# Shaping a minibinder interface on a stress-response A/B barrel protein

The target is the stress-response A/B barrel domain-containing protein from Talaromyces sect. Islandici.

Target sequence: MPIYHIVLFKLKEGAASEDKLKELATQAKGLIGTVPGLISLEANKPLASTAAAAQGYNAGLVAVLENEEALAGYTEKANNPTATKWREELVTESLVYDLVA

Starting minibinder: MRFEKLRQAKTYEEVERAAREILRDMGFTPEEADSIKFFEFGDDEESRKDQARYVENLFKNNPEDIAEIAERKRQQ

Predicted starting complex, target first:
């Protein structure tokens, strides 16, 4: 049963944060094909038409993983030094929700 | 084979060097090729193999995104 790994972020304001989000999202998509069982990954800003409902969360990702073992492998690779530094520099809050489909 | 040196790399620095060669073959200047940093995984043998596979996947699947990253860094 696949797991939808959902992470919402509150990023600090600014255009530099948006550039770094694009870079991180691009780099994270390279994990597809590297992490066994990582099916897909998308990361972006919220849809403008519904962003008011996002309660201040202004970036998010969804990674689809085949199972819990795949999620563990993804988490290990996603907690690399580059991504950790990005989170430390840019993120004020995060919400993790692992939805089982 | 475009990715042979990348697949043979044993350190992050060797991966970066192989990736810079690929970027140069794509038409980037040395400055542009040097500006791109990749996720750095652990030092164990499995992580080093994953490192090379990860970079190969980026080039095969996302060449336009890599080019955009280099352009954004040049404008800083």
């Amino acid at each position: 049963m696949p797991i939808y790994h959902i992470v919402l972020f509150k990023l600090k304001e600014g255009a530099a944060s948006e550039d770094k989000l694009k870079e991180l999202a691009t780099q994270a998509k390279g994990l597809i094909g590297t992490v066994p069982g990582l099916i897909s990954l998308e990361a972006n800003k919220p849809l403008a038409s519904t962003a008011a409902a996002a309660q201040g969360y202004n970036a998010g990702l969804v990674a689809v993983l085949e199972n819990e073992e795949a999620l563990a492998g993804y988490t290990e690779k996603a907690n690399n030094p580059t991504a950790t530094k990005w989170r430390e520099e840019l993120v004020t809050e995060s919400l993790v929700y692992d939805l089982v489909a | 084979m475009r990715f042979e040196k990348l697949r043979q790399a044993k350190t992050y620095e060797e991966v970066e060097r192989a990736a810079r060669e690929i970027l140069r073959d794509m038409g980037f200047t040395p400055e542009e090729a040097d500006s791109i940093k990749f996720f750095e995984f652990g030092d164990d043998e499995e992580s080093r193999k994953d490192q090379a596979r990860y970079v190969e996947n980026l080039f095969k699947n996302n060449p336009e995104d890599i080019a955009e990253i280099a352009e954004r860094k040049r404008q800083q």

All structures and binding outcomes described here are computed predictions rather than measurements.

## The face of binder helix 4

Step 1 makes the substitution R53L in binder helix 4 and scores about level with the starting design. The arginine only grazes target G33 and T34, whereas leucine settles against T34. Elsewhere, binder F41 loses contact with target L31, and binder N57 loses its hydrogen bond to the backbone of target I32. The gain and losses may cancel, and the substitution is not kept.

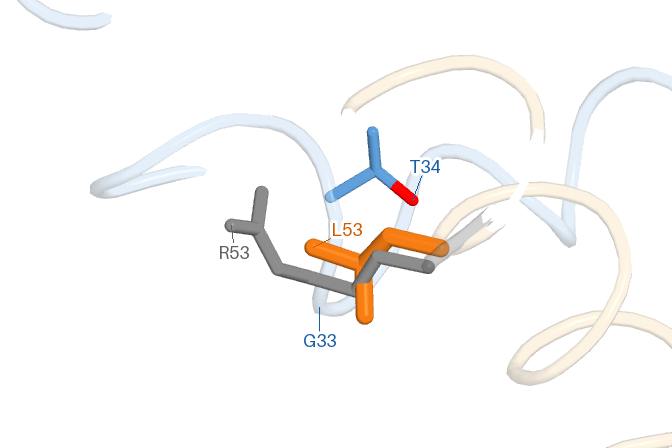
R53L beside target G33 and T34, with the old side chain in gray, the new one in orange and target residues in blue. In every panel, a dashed line is a polar contact in that particular model; the text counts only contacts that most of the models share.

Step 2 tries D50L, a turn earlier in the same helix, and the modelled interaction hardly changes. Leucine keeps the aspartate's contacts with target T34 and K77 but cannot form its salt bridge to K77. New contacts appear between binder F41, L58 and E68 and target N80, T26 and K22, respectively. Either the bridge contributes little or these make up for it. The starting design remains the best design so far.

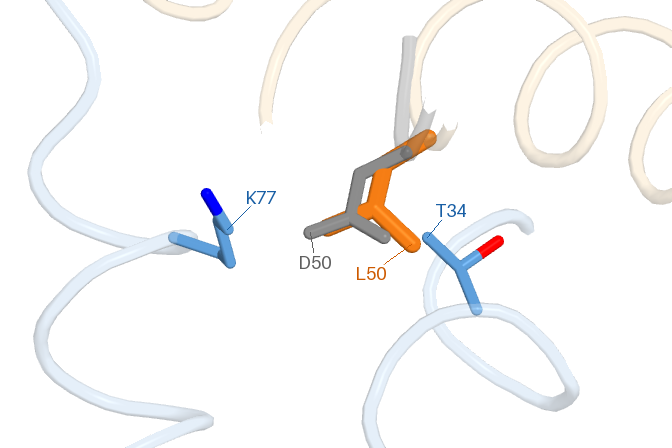
D50L with target T34 and K77.

Step 3 combines F41W+Y54F+I69S, which is predicted to destabilize the complex and is dropped. The variant cannot be placed reliably, so only the old contacts offer clues. Binder Y54 hydrogen-bonds to target Q27, and phenylalanine lacks the hydroxyl to do so. Tryptophan adds bulk where binder loop residue F41 meets target L31 and K77, and serine shortens the helix 5 side chain that covers target E23 and T26. Any of these could be responsible.

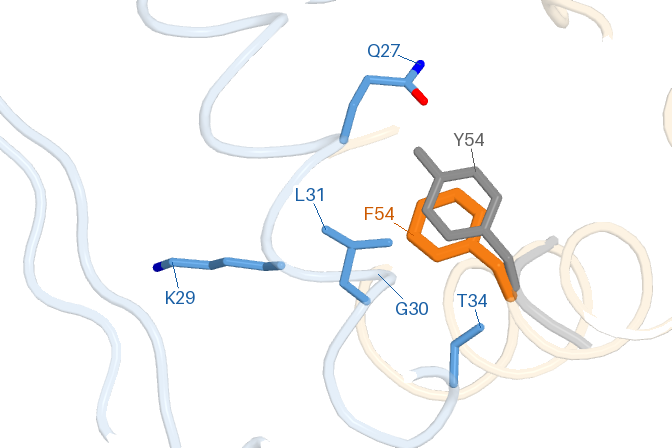
Y54F, laid onto the earlier design's pose, with target Q27, K29, G30, L31 and T34.

## The loops flanking helix 4

With F39M+R53L+N62F in step 4, the modelled interaction gets stronger. In the binder loop before helix 4, F39 lies against target L24, Q27, A28, L31, N80 and T82; the slimmer, more flexible methionine keeps Q27, A28 and N80. Binder L53 again meets target T34. In the loop after the helix, N62 has no lasting partner, but phenylalanine reaches target I32 and K29, whose long carbon stem suits an aromatic ring.

The backbone of binder E40 also gains a hydrogen bond to target T82, while binder F41 and L58 pick up target N80 and T26, respectively. Since R53L alone is neutral, the loop substitutions are the likelier source of the gain, but neither is isolated. All three are carried forward.

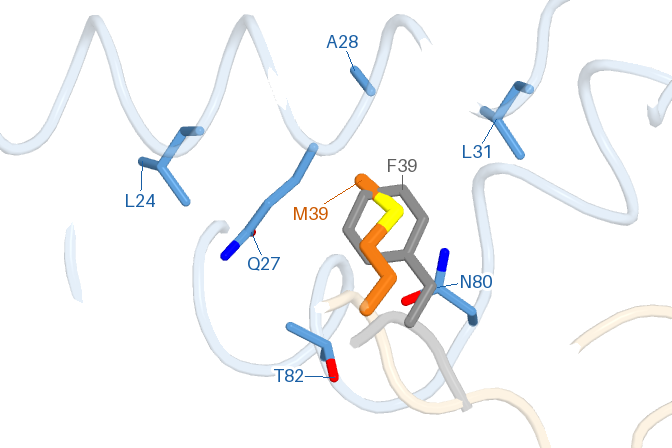
F39M among target L24, Q27, A28, L31, N80 and T82.

Step 5 introduces K37P, which scores above the best design so far and is kept. The lysine contributes a backbone hydrogen bond to target Q27; proline gives this up and rests its ring against target E23 and Q27. Proline also restricts the backbone, so it may help hold this binder loop in a shape that fits the target.

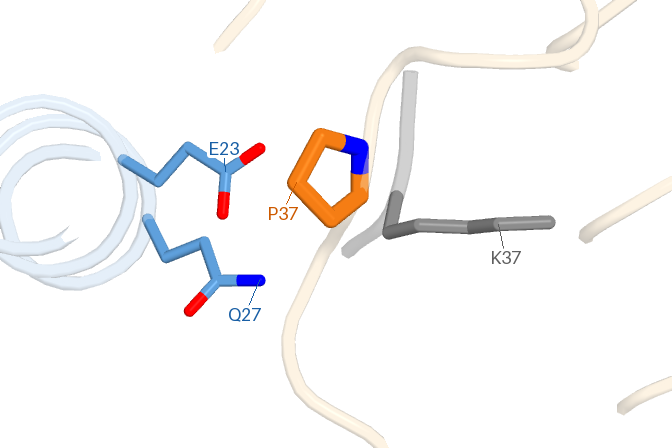
K37P with target E23 and Q27.

Step 6 places a proline in the other loop, F62P, and scores far below the best design so far. The phenylalanine's contacts with target K29 and I32 vanish, and proline makes no steady ones of its own. Binder F41 also leaves target K77, binder L58 leaves target T26, and binder D65 loses its salt bridge to target K22. Such scattered losses suggest that proline distorts the loop as well as removing a useful ring. F62 stays.

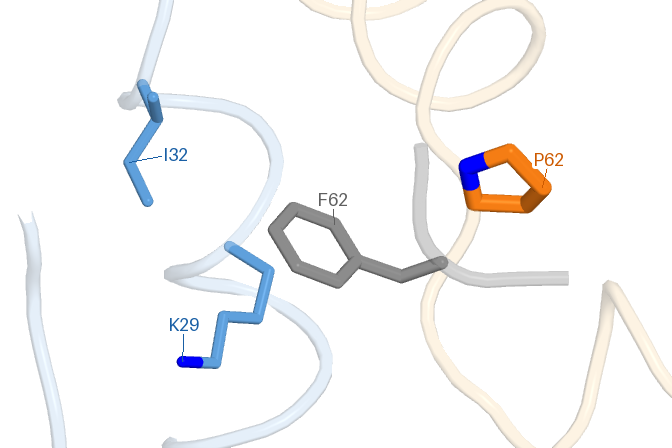
F62P with target K29 and I32.

## From the end of helix 4 to helix 5

Step 7, L58Y in helix 4, is predicted to stabilize the complex. Leucine touches target T26 and G30, and tyrosine adds Q27. Because glycine has no side chain, G30 plausibly leaves room for a flat ring to lie on the target helix.

The surroundings adjust too. Binder M39 gains target L24 and a backbone hydrogen bond to Q27 while leaving N80. Binder D65 comes against target K29 and gives up its salt bridge to K22, and binder F62 loses target I32. The benefit may therefore reflect a resettling of the whole interface. Y58 joins the best design so far.

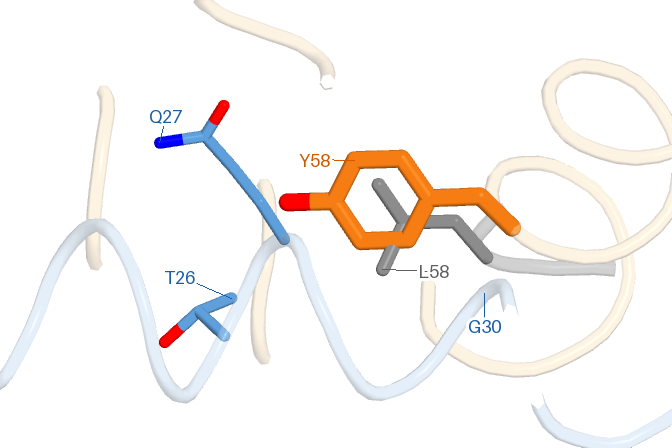
L58Y with target T26, Q27 and G30.

Step 8 lengthens an acidic side chain in helix 5 with D65E, leaving the modelled interaction about as strong as before. Aspartate lies against target K29 and forms a salt bridge with it, while glutamate only brushes T26 and K29. The bridge seems to be worth little, as is common for ion pairs exposed to water. D65 is retained.

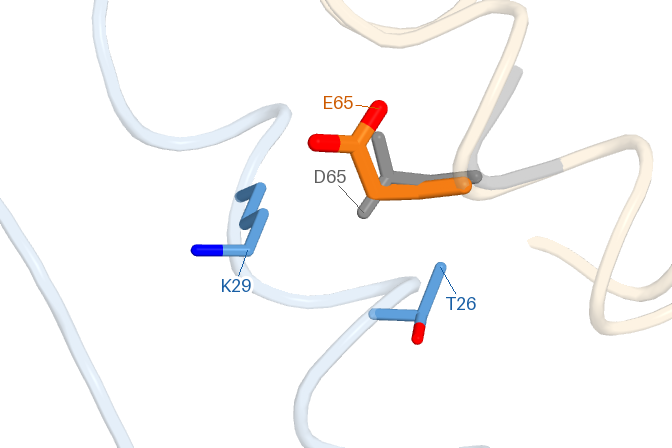
D65E with target T26 and K29.

In step 9, I36V+E40G+D65E scores below the best design so far and is set aside. Neither isoleucine nor valine at binder position 36 has a steady target contact, and E65 merely skims target T26. Glycine at binder position 40 preserves the backbone hydrogen bond to target T82. With D65E neutral alone, the contacts do not explain the drop. Glycine may loosen the loop, or the loss of negative charge may matter.

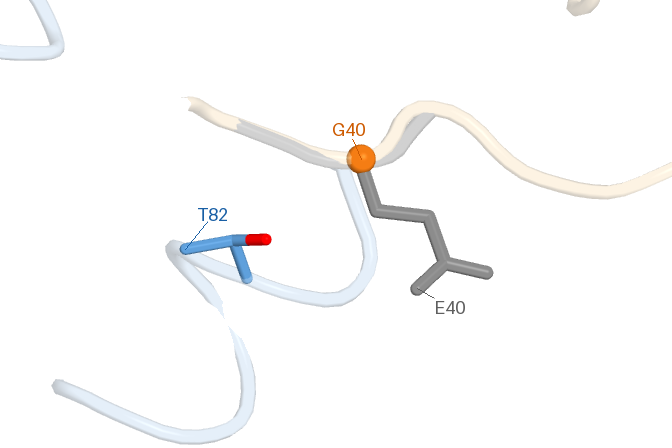
E40G with target T82.

Step 10 tries E40G+D65E+I69M, and the modelled interaction gets weaker. Binder G40 again holds the backbone bond to target T82, and E65 touches target K29 without a salt bridge. In helix 5, the branched I69 spans target K22, E23 and T26, whereas methionine misses K22; neighboring binder E68 also loses its salt bridge to that lysine. E40G is a suspect shared with step 9, but I69M may contribute. None of these substitutions is kept.

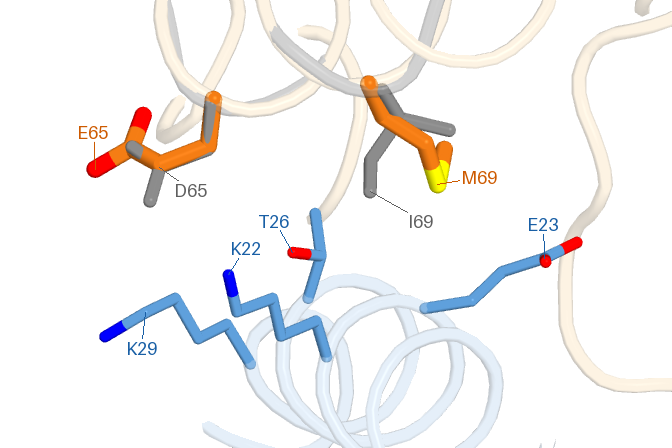
I69M and D65E with target K22, E23, T26 and K29.

Step 11, M39I+D65E+I69R, is predicted to destabilize the complex greatly and is discarded. No dependable bound structure emerges. In the best design so far, binder M39 fits among target L24, Q27, A28, L31 and T82, and isoleucine, which branches close to the backbone, may fit poorly there. Arginine at binder position 69 would replace a nonpolar contact with a positive charge near target K22. Both are plausible causes, and this step cannot separate them.

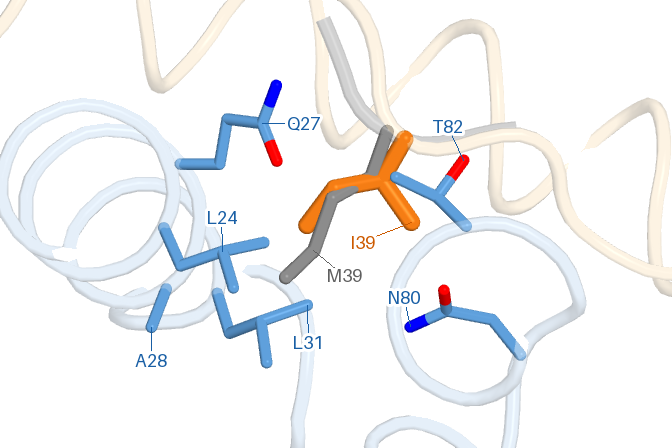
M39I among target L24, Q27, A28, L31, N80 and T82.

## The aromatic positions facing target Q27 to T34

Step 12 makes F62D, which scores below the best design so far. The ring rests on target K29, and although aspartate could in principle pair with that lysine, it finds no steady partner. Binder D65 loses K29 as well, salt bridge included, and binder Y58 leaves target G30. New contacts from binder M39 to target N80 and binder N57 to target G30, plus a hydrogen bond from binder N61 to the K29 backbone, evidently do not compensate. Together with F62P, this suggests that the ring's nonpolar surface is useful, and F62 stays.

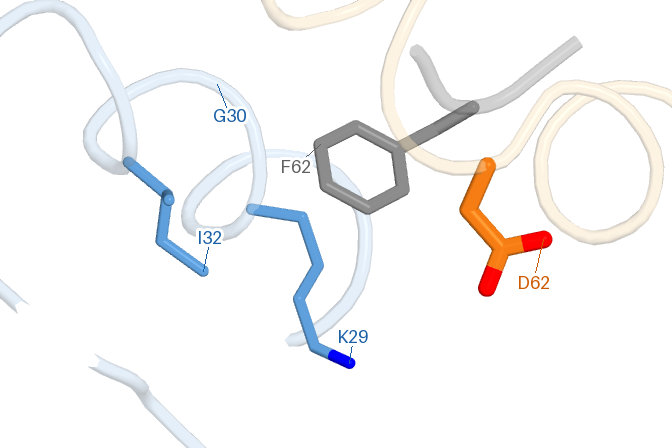
F62D with target K29, G30 and I32.

With D50K+Y54E+I69A in step 13, the modelled interaction gets much weaker, and the variant, which has no trustworthy placement, is dropped. Lysine at binder position 50 would face its former salt-bridge partner, target K77, with a like charge. Glutamate at 54 replaces a ring that covers target Q27, G30, L31 and T34 with a charged group that is costly to bury. Alanine at 69 is probably too short to span target K22, E23 and T26. The share of each is unknown.

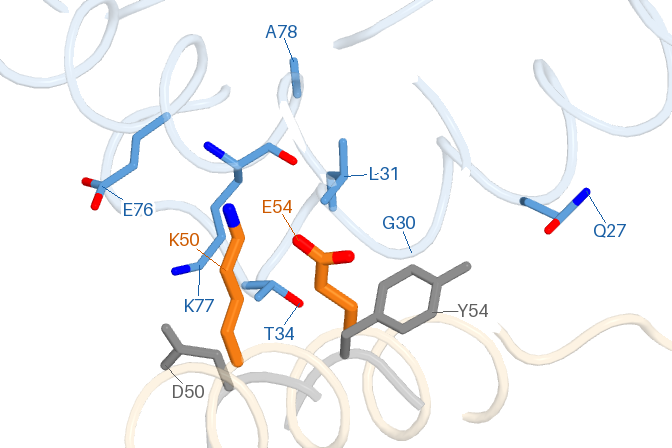
Y54E and D50K, laid onto the earlier design's pose, with target residues including Q27, G30, L31, T34 and K77.

## Helix 3 and the loop that follows it

Step 14 tests I36V alone and scores on a par with the best design so far, which stays as it is. Neither side chain engages the target steadily, so trimming a methyl group has little to disturb. With I36V and D65E each neutral alone, E40G becomes the likeliest cause of the loss in step 9, although a combined effect remains possible.

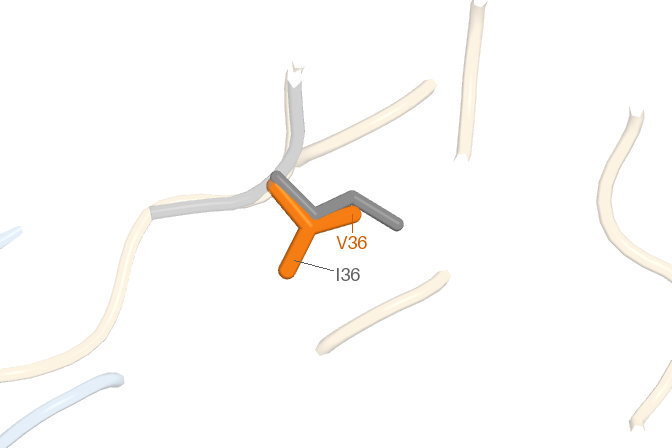
I36V, with no target residue near enough to be drawn.

Step 15 reverses a charge in binder helix 3 with E31K, and the predicted stability of the complex is essentially unchanged. Neither glutamate nor lysine makes a lasting target contact, which probably explains the tolerance. The substitution is not carried forward.

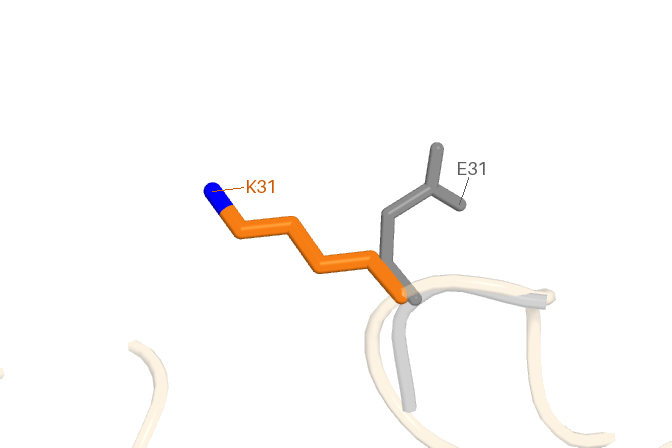
E31K, with no target residue close enough to appear.

In step 16, F38I+M39S+E68D scores far below the best design so far and is rejected. Binder position 38 only grazes target Q27 and T82 with either side chain. Serine at 39 keeps the backbone hydrogen bond to target Q27 but loses methionine's packing against L24, Q27, A28, L31 and T82. In helix 5, the shorter aspartate at 68 no longer bridges to target K22. Position 39 shows the broadest loss of contact, but this variant alone cannot assign the cause.

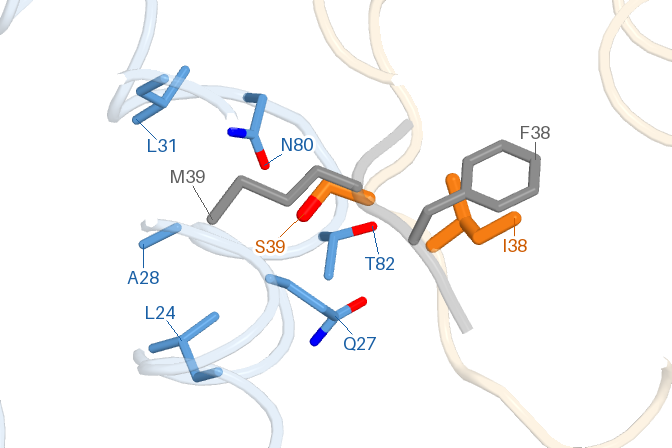
M39S and F38I with target L24, Q27, A28, L31, N80 and T82.

Step 17 reverses a charge in the loop with E40R, and the modelled interaction gets much weaker. The backbone hydrogen bond to target T82 survives, but the neighbors shift. Binder P37 trades its packing against target Q27 for a backbone hydrogen bond and reaches target W86, while binder F38 moves onto Q27. Binder M39 loses target L24 and its own backbone bond to Q27. Glutamate may help position the loop through its charge or shape, an inference that also fits the glycine variants. E40 is retained.

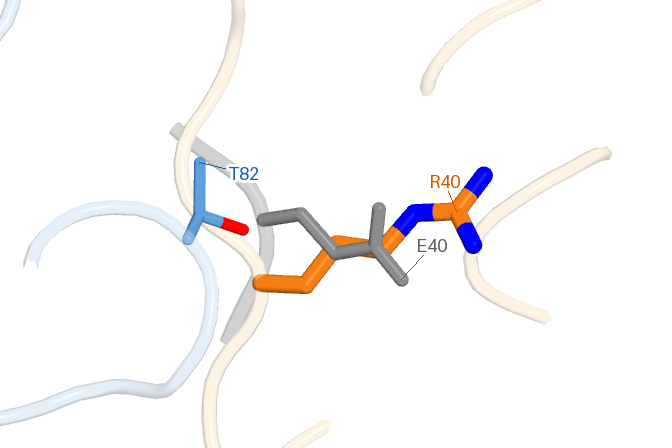
E40R with target T82.

Step 18 makes M39S by itself, which is predicted to destabilize the complex severely. Serine keeps the backbone hydrogen bond to target Q27 and adds another through its hydroxyl, but the packing against target L24, Q27, A28, L31 and T82 is gone. A polar bond apparently cannot replace a side chain that fills this largely nonpolar pocket. This substitution alone could account for the large loss in step 16, and M39 stays.

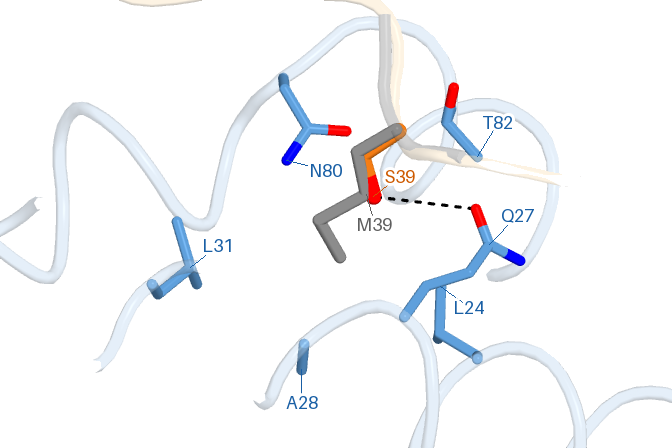
M39S among target L24, Q27, A28, L31, N80 and T82.

## The whole interface

The best design overall is the one from step 7, carrying K37P+F39M+R53L+L58Y+N62F. It scores far above the starting design, and its interface is predicted with confidence.

Final minibinder: MRFEKLRQAKTYEEVERAAREILRDMGFTPEEADSIPFMEFGDDEESRKDQALYVENYFKNFPEDIAEIAERKRQQ

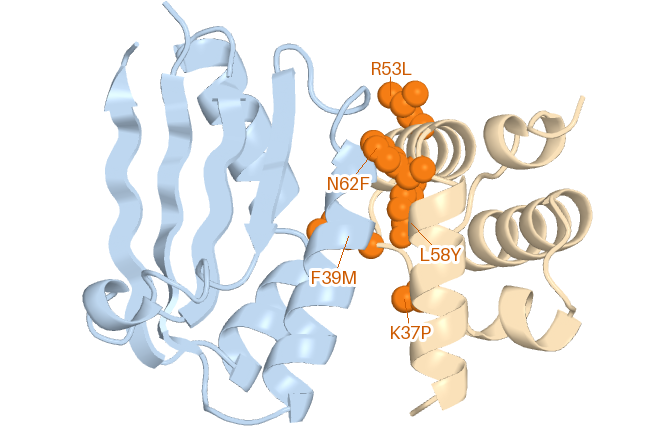
The final complex, with the target in pale blue, the binder in pale orange and side chains that differ from the start as orange spheres.

The predictions favor a binder that covers the target helix around Q27 with nonpolar and aromatic side chains. The clearest need is a large hydrophobic residue at binder position 39, such as methionine, among target L24, A28 and L31. In the same loop, proline is favored at 37 and glutamate at 40, even though E40 meets the target through its backbone. Tyrosine at binder position 58 suits the surface around target G30, and phenylalanine at 62 suits target K29.

Binder F41, Y54 and I69 also make broad contacts and look worth keeping, although they are changed only in combinations. Binder N57 hydrogen-bonds to target G33 and T34, and binder E68, R72 and K73 pair with target K22, D19 and E23, respectively, but their individual value is untested. The salt bridges from binder D50 and D65 appear dispensable, and the single substitutions tried at 31, 36 and 53 make little difference.

The predictions argue against a small polar residue at binder position 39, arginine and probably glycine at 40, and proline or aspartate at 62. They favor keeping the pocket around target L31 filled and the aromatic rings laid along the target helix.